# Stepwise substitutions in a nanobody against RelE

The target was the addiction module toxin RelE from Candidatus Woesearchaeota.

Target sequence: MVYFTDIQPTEHYLKEHEKDVTWDKVVEIIFTTKDPRKKGNRFEIEKHGYYVLFEIKNKVLYVINAKKL

Starting nanobody, numbered sequentially along the chain: QVQLQESGGGLVQAGGSLRLSCTVSGRTSGTLLMGWFRQAAGKGREFVAAMSPGSGNTYHTDSVKGRFTISKDSAKNTMYLQMNSLKPEDTAVYYCAHQAGLFTSSGLDFLVNWGQGTQVTVSS

The predicted pose of the binder on its target:
Amino acid sequence: MVYFTDIQPTEHYLKEHEKDVTWDKVVEIIFTTKDPRKKGNRFEIEKHGYYVLFEIKNKVLYVINAKKL
Amino acid sequence: QVQLQESGGGLVQAGGSLRLSCTVSGRTSGTLLMGWFRQAAGKGREFVAAMSPGSGNTYHTDSVKGRFTISKDSAKNTMYLQMNSLKPEDTAVYYCAHQAGLFTSSGLDFLVNWGQGTQVTVSS
């Protein structure tokens, strides 16, 4: 079992993507997902017309991208 | 595994308040998010609020911001949803939810567990 201590936006998400997909929406998408897809050392979610890319580092989930498809 | 039990639902007049409780038992290490969802009759389950146990940060859907507040009492293993200024549109079954992460050899799985639900009915 891998455990996490937090979920955080990256500066890249805040600068480039928050205007497109709000942080509360990103949290909702993550909360409703069972099977994020592995993409190299990162993970992606494609759900309900949204895309979210994140990584896990030091037990924190860091959101890198979020887009409306 | 994690077990969730909601309480505090009921019938309330518009403008009133309720506090929902969710008692959490079982293994809680590896918690990513805890929160509340709701499902009105004939509709899908929708996100209401969540919190991250590590930071204590909270997140709310737009329709409840300023009216609902998620919180926890870690000593009692209990999460709360304080619901103020209730509207008929808030009528739904409210579910407590818990999300943890599990690494397998093939990737990452999120495990989401749900309570049985508690009915909130807001009359005009």

All structures and binding effects here were computed rather than measured, and may be mistaken.

## Step 1

The nanobody received Leu33Phe in CDR1 and Gly101Arg in CDR3. Leu33 had rested on the target's helical Val27 and Phe31, while Gly101 grazed target Val2 and Phe4. Predicted affinity was far lower. Phe33 additionally reached target Ile7 and Ile30, and Arg101 hydrogen-bonded to target Thr5, but binder Leu32, Leu102 and Phe103 lost contacts. The added bulk may have displaced them.

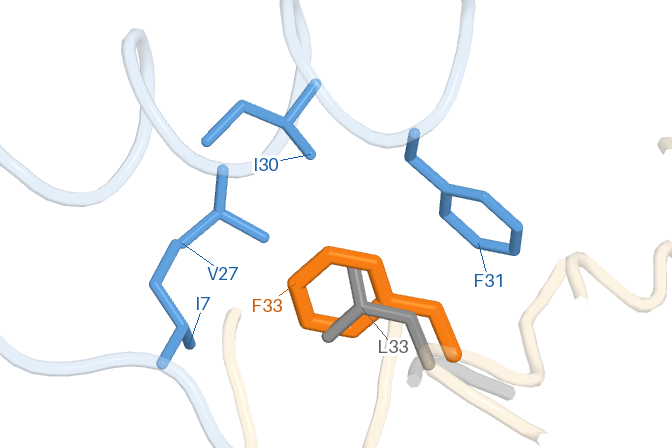
Leu33Phe beside target Ile7, Val27, Ile30 and Phe31, with the old side chain gray, the new one orange and the target blue. Only one of the repeated predictions is pictured each time, with dashes for its possible hydrogen bonds; the text counts only contacts that most of the models share.

## Step 2

Gly35Pro and Gly101Leu replaced glycines that only brushed the target, at Phe31 and at Val2 and Phe4, respectively. The pair was predicted to impair binding severely. No reliable binding arrangement emerged. Proline may have strained the backbone, or leucine may have lacked room.

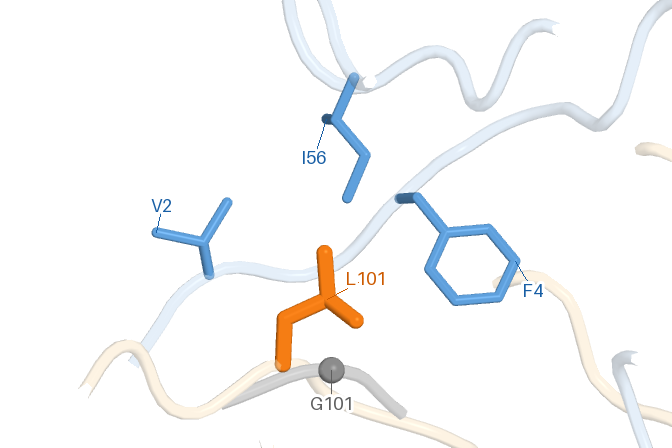
Gly101Leu with target Val2, Phe4 and Ile56.

## Step 3

Leu33Tyr, facing target Val27 and Phe31, came with Leu108Tyr in CDR3. Leu108 had nestled among target Phe4, Pro36, Phe43, Phe54 and Ile56. The modelled interaction became much weaker. The nanobody's placement was uncertain, and these nonpolar sites plausibly suited neither tyrosine's size nor its hydroxyl.

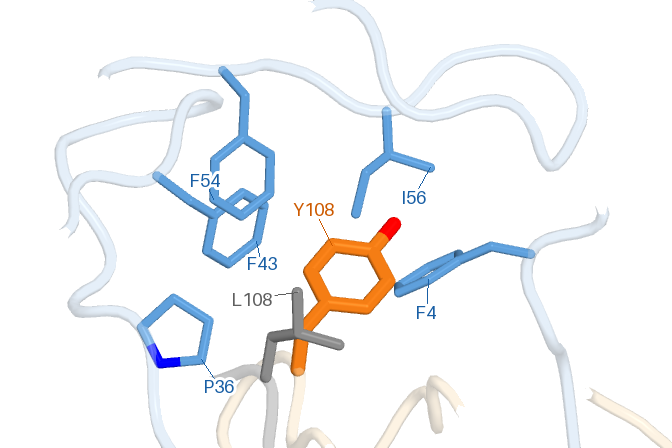
Leu108Tyr with target Phe4, Pro36, Phe43, Phe54 and Ile56.

## Step 4

Leu33Ile, again at the target helix, accompanied Phe110Leu in CDR3. Phe110 had lain against target Ile30, Thr33, Lys34, Pro36 and Phe54, with a backbone hydrogen bond to Lys34. This was computed to be unfavorable. Leu110 kept that bond but missed Ile30 and Phe54, probably for lack of reach, while Ile33 traded target Val27 for Ile7.

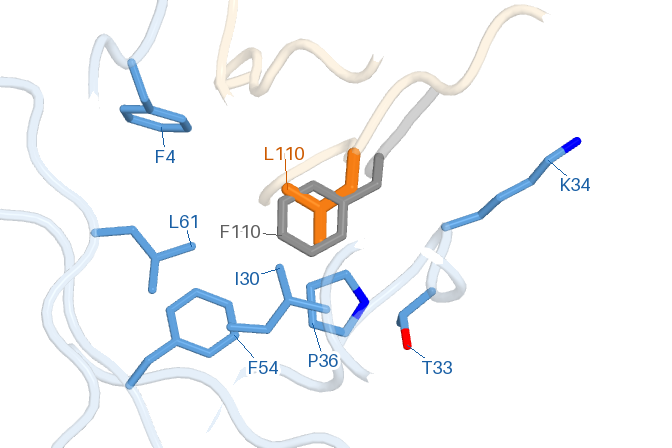
Phe110Leu with target Phe4, Ile30, Thr33, Lys34, Pro36, Phe54 and Leu61.

## Step 5

Leu33Thr and Leu108Phe altered the leucines facing the target's helix and its hydrophobic cluster around Phe43. Predicted affinity fell sharply. The complex could not be modelled with confidence. Threonine may have covered the helix poorly, or phenylalanine may have overfilled the cluster.

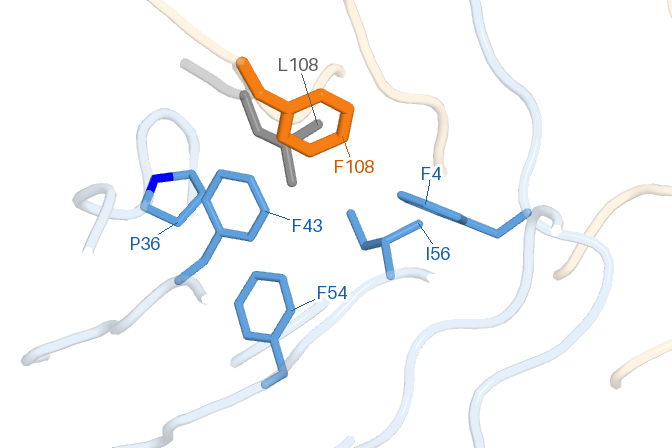
Leu108Phe with target Phe4, Pro36, Phe43, Phe54 and Ile56.

## Step 6

In CDR1, Arg27Ser and Gly35Leu changed residues that skimmed target Met1 and Phe31, respectively. The combination was computed to be highly unfavorable. Ser27 made no lasting contact. Leu35 pressed against target Phe31, but binder Leu33, Phe37 and Ala50 lost contacts along that helix, suggesting that leucine had wedged the surfaces apart.

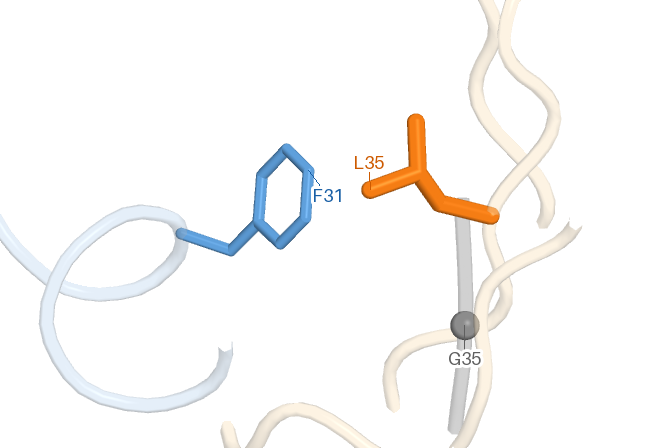
Gly35Leu with target Phe31.

## Step 7

Leu33Met and Gly101Ser revisited the positions beside target Val27 and Phe31 and near target Val2 and Phe4. The modelled interaction got weaker. Met33 exchanged Val27 for target Ile7, Ser101 met Phe4, and binder Ser55 and Asn57 gained hydrogen bonds to target Thr5 and Asp6. These contacts did not readily explain the decline.

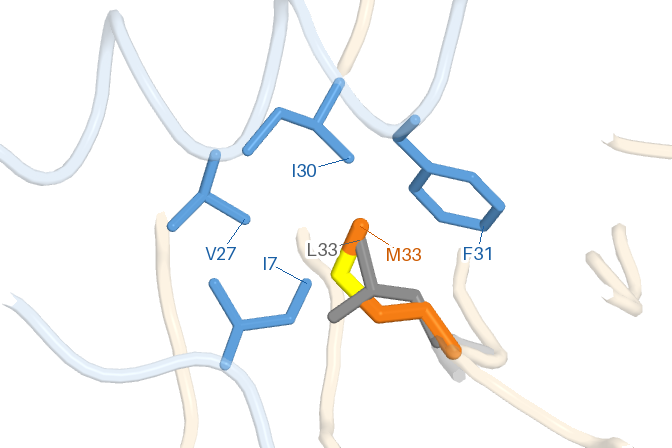
Leu33Met with target Ile7, Val27, Ile30 and Phe31.

## Step 8

Leu32Trp changed a CDR1 residue lying on target Phe4 and Leu61, and Leu108Met changed the one in the hydrophobic cluster. Predicted affinity was much lower. Yet both kept their partners, and Trp32 added target Ile7. Crowding by tryptophan or the cost of ordering a flexible methionine were possible causes, though the contacts revealed neither.

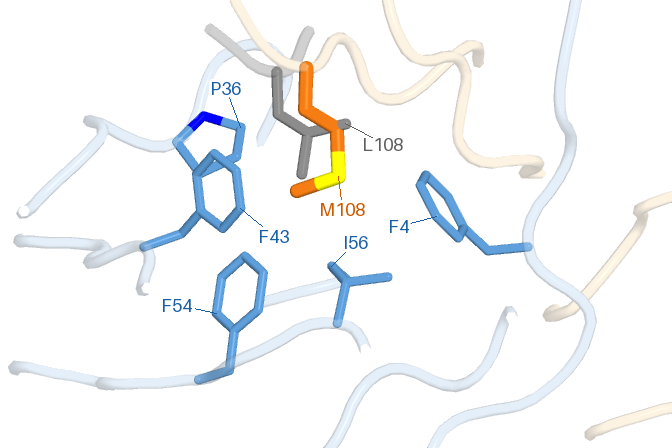
Leu108Met with target Phe4, Pro36, Phe43, Phe54 and Ile56.

## Step 9

Gly30Asn in CDR1 was paired with Leu102Val in CDR3. Gly30 had lightly touched target Tyr3 and Phe4, and Leu102 had leaned on target Met1. Predicted affinity was essentially unchanged, and the parent sequence was kept. Neither new residue held a persistent contact, so the original ones probably contributed little.

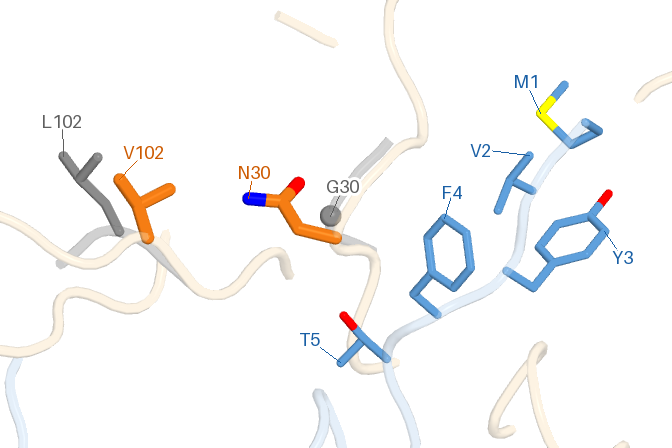
Gly30Asn and Leu102Val with target Met1 through Thr5.

## Step 10

Gln99Phe and Phe110Gln exchanged polar and aromatic side chains within CDR3. Gln99 had hydrogen-bonded to the backbone of target Ile30 and Thr33 and contacted Phe31, while Phe110 spanned target Ile30, Pro36 and Phe54. The swap was predicted to impair binding. The nanobody shifted, Phe99 retained only Phe31, and Gln110 disengaged. Phenylalanine's ring could not supply the hydrogen bonds, and glutamine likely made a poor hydrophobic anchor.

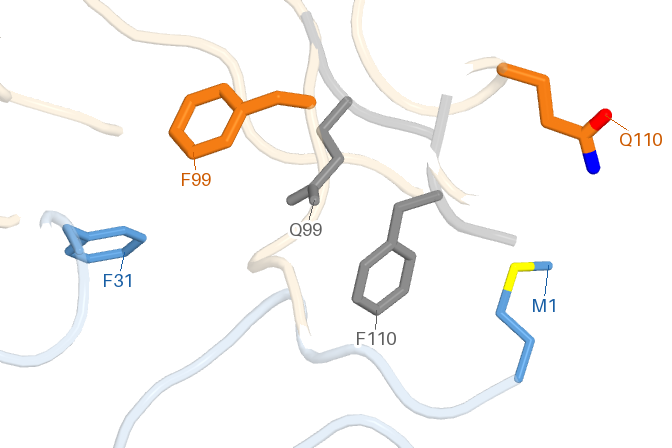
Phe110Gln and Gln99Phe with target Met1 and Phe31, the old binder overlaid on the new pose.

## Step 11

Gly30Asn, near target Tyr3 and Phe4, returned with Leu32Gly, which removed the side chain against target Phe4 and Leu61. A weaker modelled interaction followed. Gly32 formed a backbone hydrogen bond with Phe4, but binder Leu108 lost target Phe4 and Pro36. Since Gly30Asn had been part of a neutral pair in step 9, the missing leucine was the likelier cause.

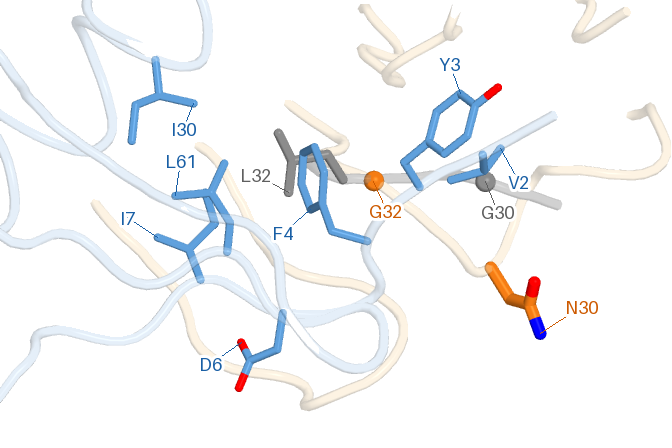
Leu32Gly and Gly30Asn with target Val2, Tyr3, Phe4, Asp6, Ile7, Ile30 and Leu61.

## Step 12

Gly30Phe, also near target Tyr3 and Phe4, came with Ser52Asn in CDR2, where serine had hydrogen-bonded to target Asp6. Predicted affinity was higher, and this became the parent sequence. Phe30 settled against Tyr3, and Asn52 bonded to the backbone of target Thr5. Binder Leu32 traded target Leu61 for Thr5, and binder His60 gained a backbone hydrogen bond to target Asp24. Aromatic packing, the new polar contacts or both may have helped.

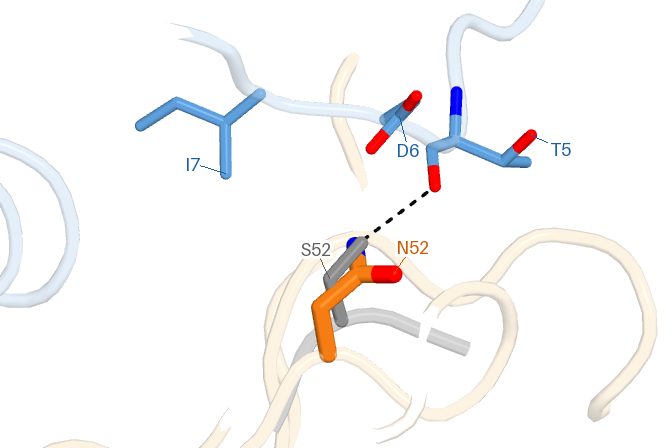
Ser52Asn with target Thr5, Asp6 and Ile7.

## Step 13

Leu32Ile was combined with Thr104Ile in CDR3. Leu32 now lay along target Phe4, Thr5 and Asp6, and Thr104 touched target Met1. The substitutions were computed to be unfavorable. Ile104 kept Met1, but Ile32 lost Asp6 and binder Ala100 lost target Tyr3. Isoleucine's branching near the backbone may have fitted less well.

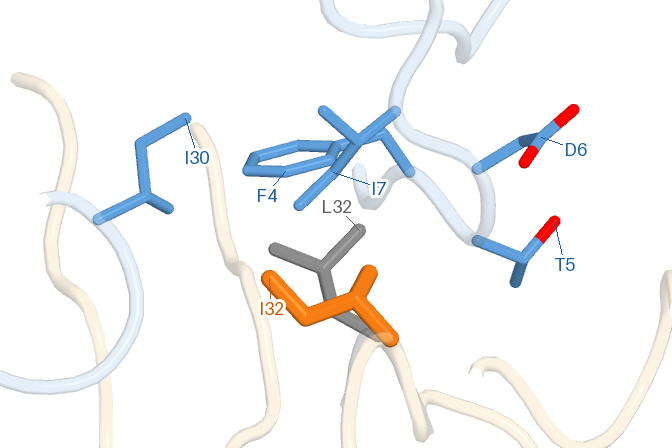
Leu32Ile with target Phe4, Thr5, Asp6, Ile7 and Ile30.

## Step 14

Phe103Leu and Asp109Thr both fell in CDR3. Phe103 had made a backbone hydrogen bond with target Val2 and contacted Phe4, Phe43 and Ile56, whereas Asp109 grazed target Lys34. The modelled interaction got stronger, and both substitutions were carried forward. Leu103 preserved those contacts, and Thr109 brushed target Lys34 and Asp35. With contacts so similar, the cause was unclear, although removing a negative charge near Asp35 may have eased repulsion.

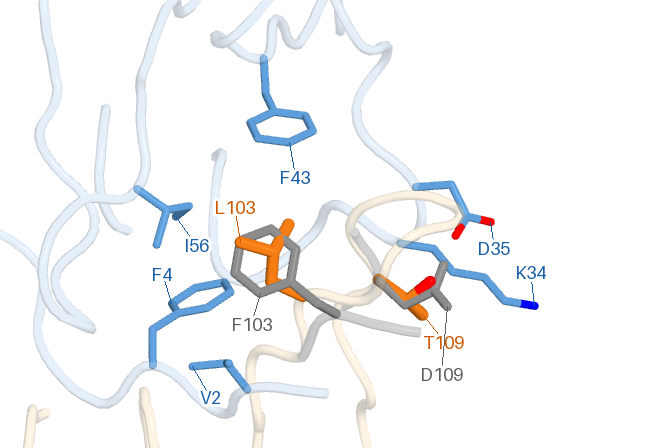
Phe103Leu and Asp109Thr with target Val2, Phe4, Lys34, Asp35, Phe43 and Ile56.

## Step 15

In CDR2, Pro53Ala replaced a residue without a stable target contact, and Tyr59Asp replaced one resting on target Trp23, Asp24 and Val27. The pair was predicted to improve binding and joined the parent sequence. Ala53 made a backbone hydrogen bond with target Thr5, perhaps using the amide hydrogen that proline lacks, while Asn52 gave up its bond there. Asp59 hydrogen-bonded to Trp23 and kept Val27. Binder Phe47 gained Asp24 and Val27, possibly helped by the smaller residue at 59.

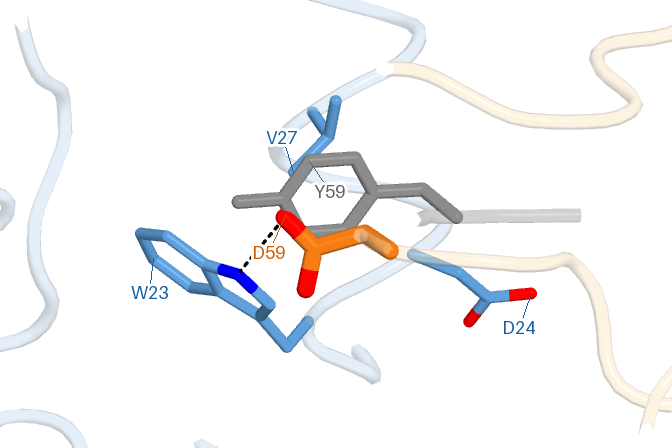
Tyr59Asp with target Trp23, Asp24 and Val27.

## Step 16

Thr31Leu in CDR1 accompanied Gly54Thr in CDR2. Thr31 had skimmed target Phe4 and Thr5, and Gly54's backbone had hydrogen-bonded to target Thr5 and Asp6. Predicted affinity was lower. Leu31 scarcely met Thr5. Thr54 still bonded to Thr5 but only rested against Asp6, and binder Phe30 and Phe47 lost contacts. The loop may have needed glycine's flexibility to align its backbone.

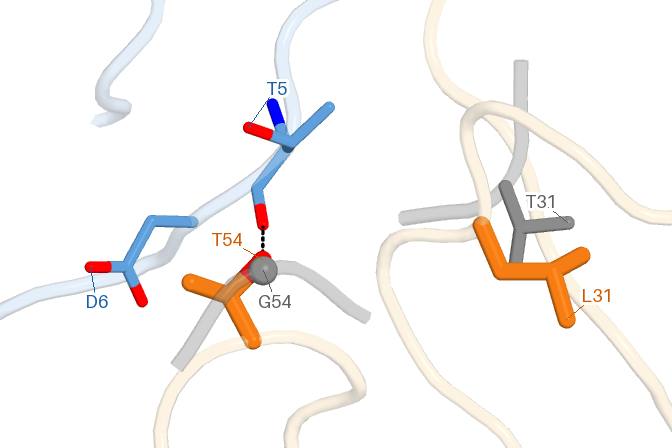
Gly54Thr with target Thr5 and Asp6.

## What the predictions favored

The best design came from step 15 and carried Gly30Phe, Ser52Asn, Pro53Ala, Tyr59Asp, Phe103Leu and Asp109Thr. Its interface was modelled confidently, and its predicted affinity was far higher than that of the starting nanobody.

Final sequence: QVQLQESGGGLVQAGGSLRLSCTVSGRTSFTLLMGWFRQAAGKGREFVAAMNAGSGNTDHTDSVKGRFTISKDSAKNTMYLQMNSLKPEDTAVYYCAHQAGLLTSSGLTFLVNWGQGTQVTVSS

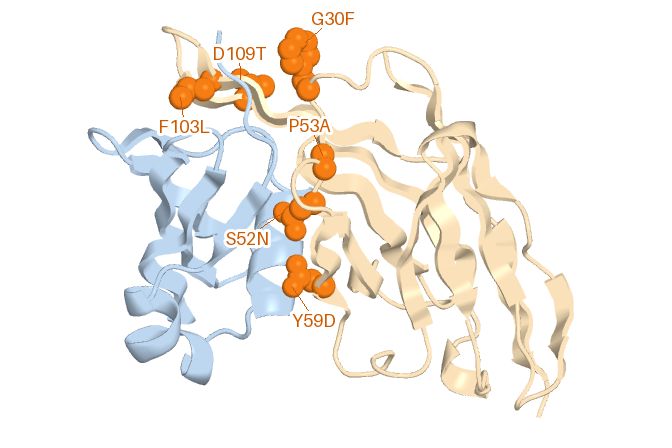
The final complex, with the target pale blue, the binder pale orange and side chains differing from the start as orange spheres.

Because substitutions came in pairs, individual preferences remained inferences. The predictions favored closely fitted hydrophobic anchors: binder Leu108 and Phe110 in the target's cluster around Phe4, Pro36 and Phe54, with Leu103 beside target Phe43. Binder Leu33, Phe37, Ala50 and Ala97 surrounded target Phe31, and Gln99 supplied a hydrogen bond to the nearby target backbone.

Along the target's N-terminal stretch, the predictions favored an aromatic residue at binder position 30, leucine at 32, and a CDR2 able to hydrogen-bond with target Thr5 through Ile7, using Asn52, Ala53, Gly54 and Ser55. A short acceptor at binder position 59 suited target Trp23, and a neutral residue at 109 suited the area around target Asp35.

The predictions argued against replacing binder leucines 32, 33 and 108, filling in glycines 35, 54 and 101, or giving up the polar side chain at 99 and the aromatic ring at 110. Extra local contacts often came with lower predicted affinity when neighboring ones were lost.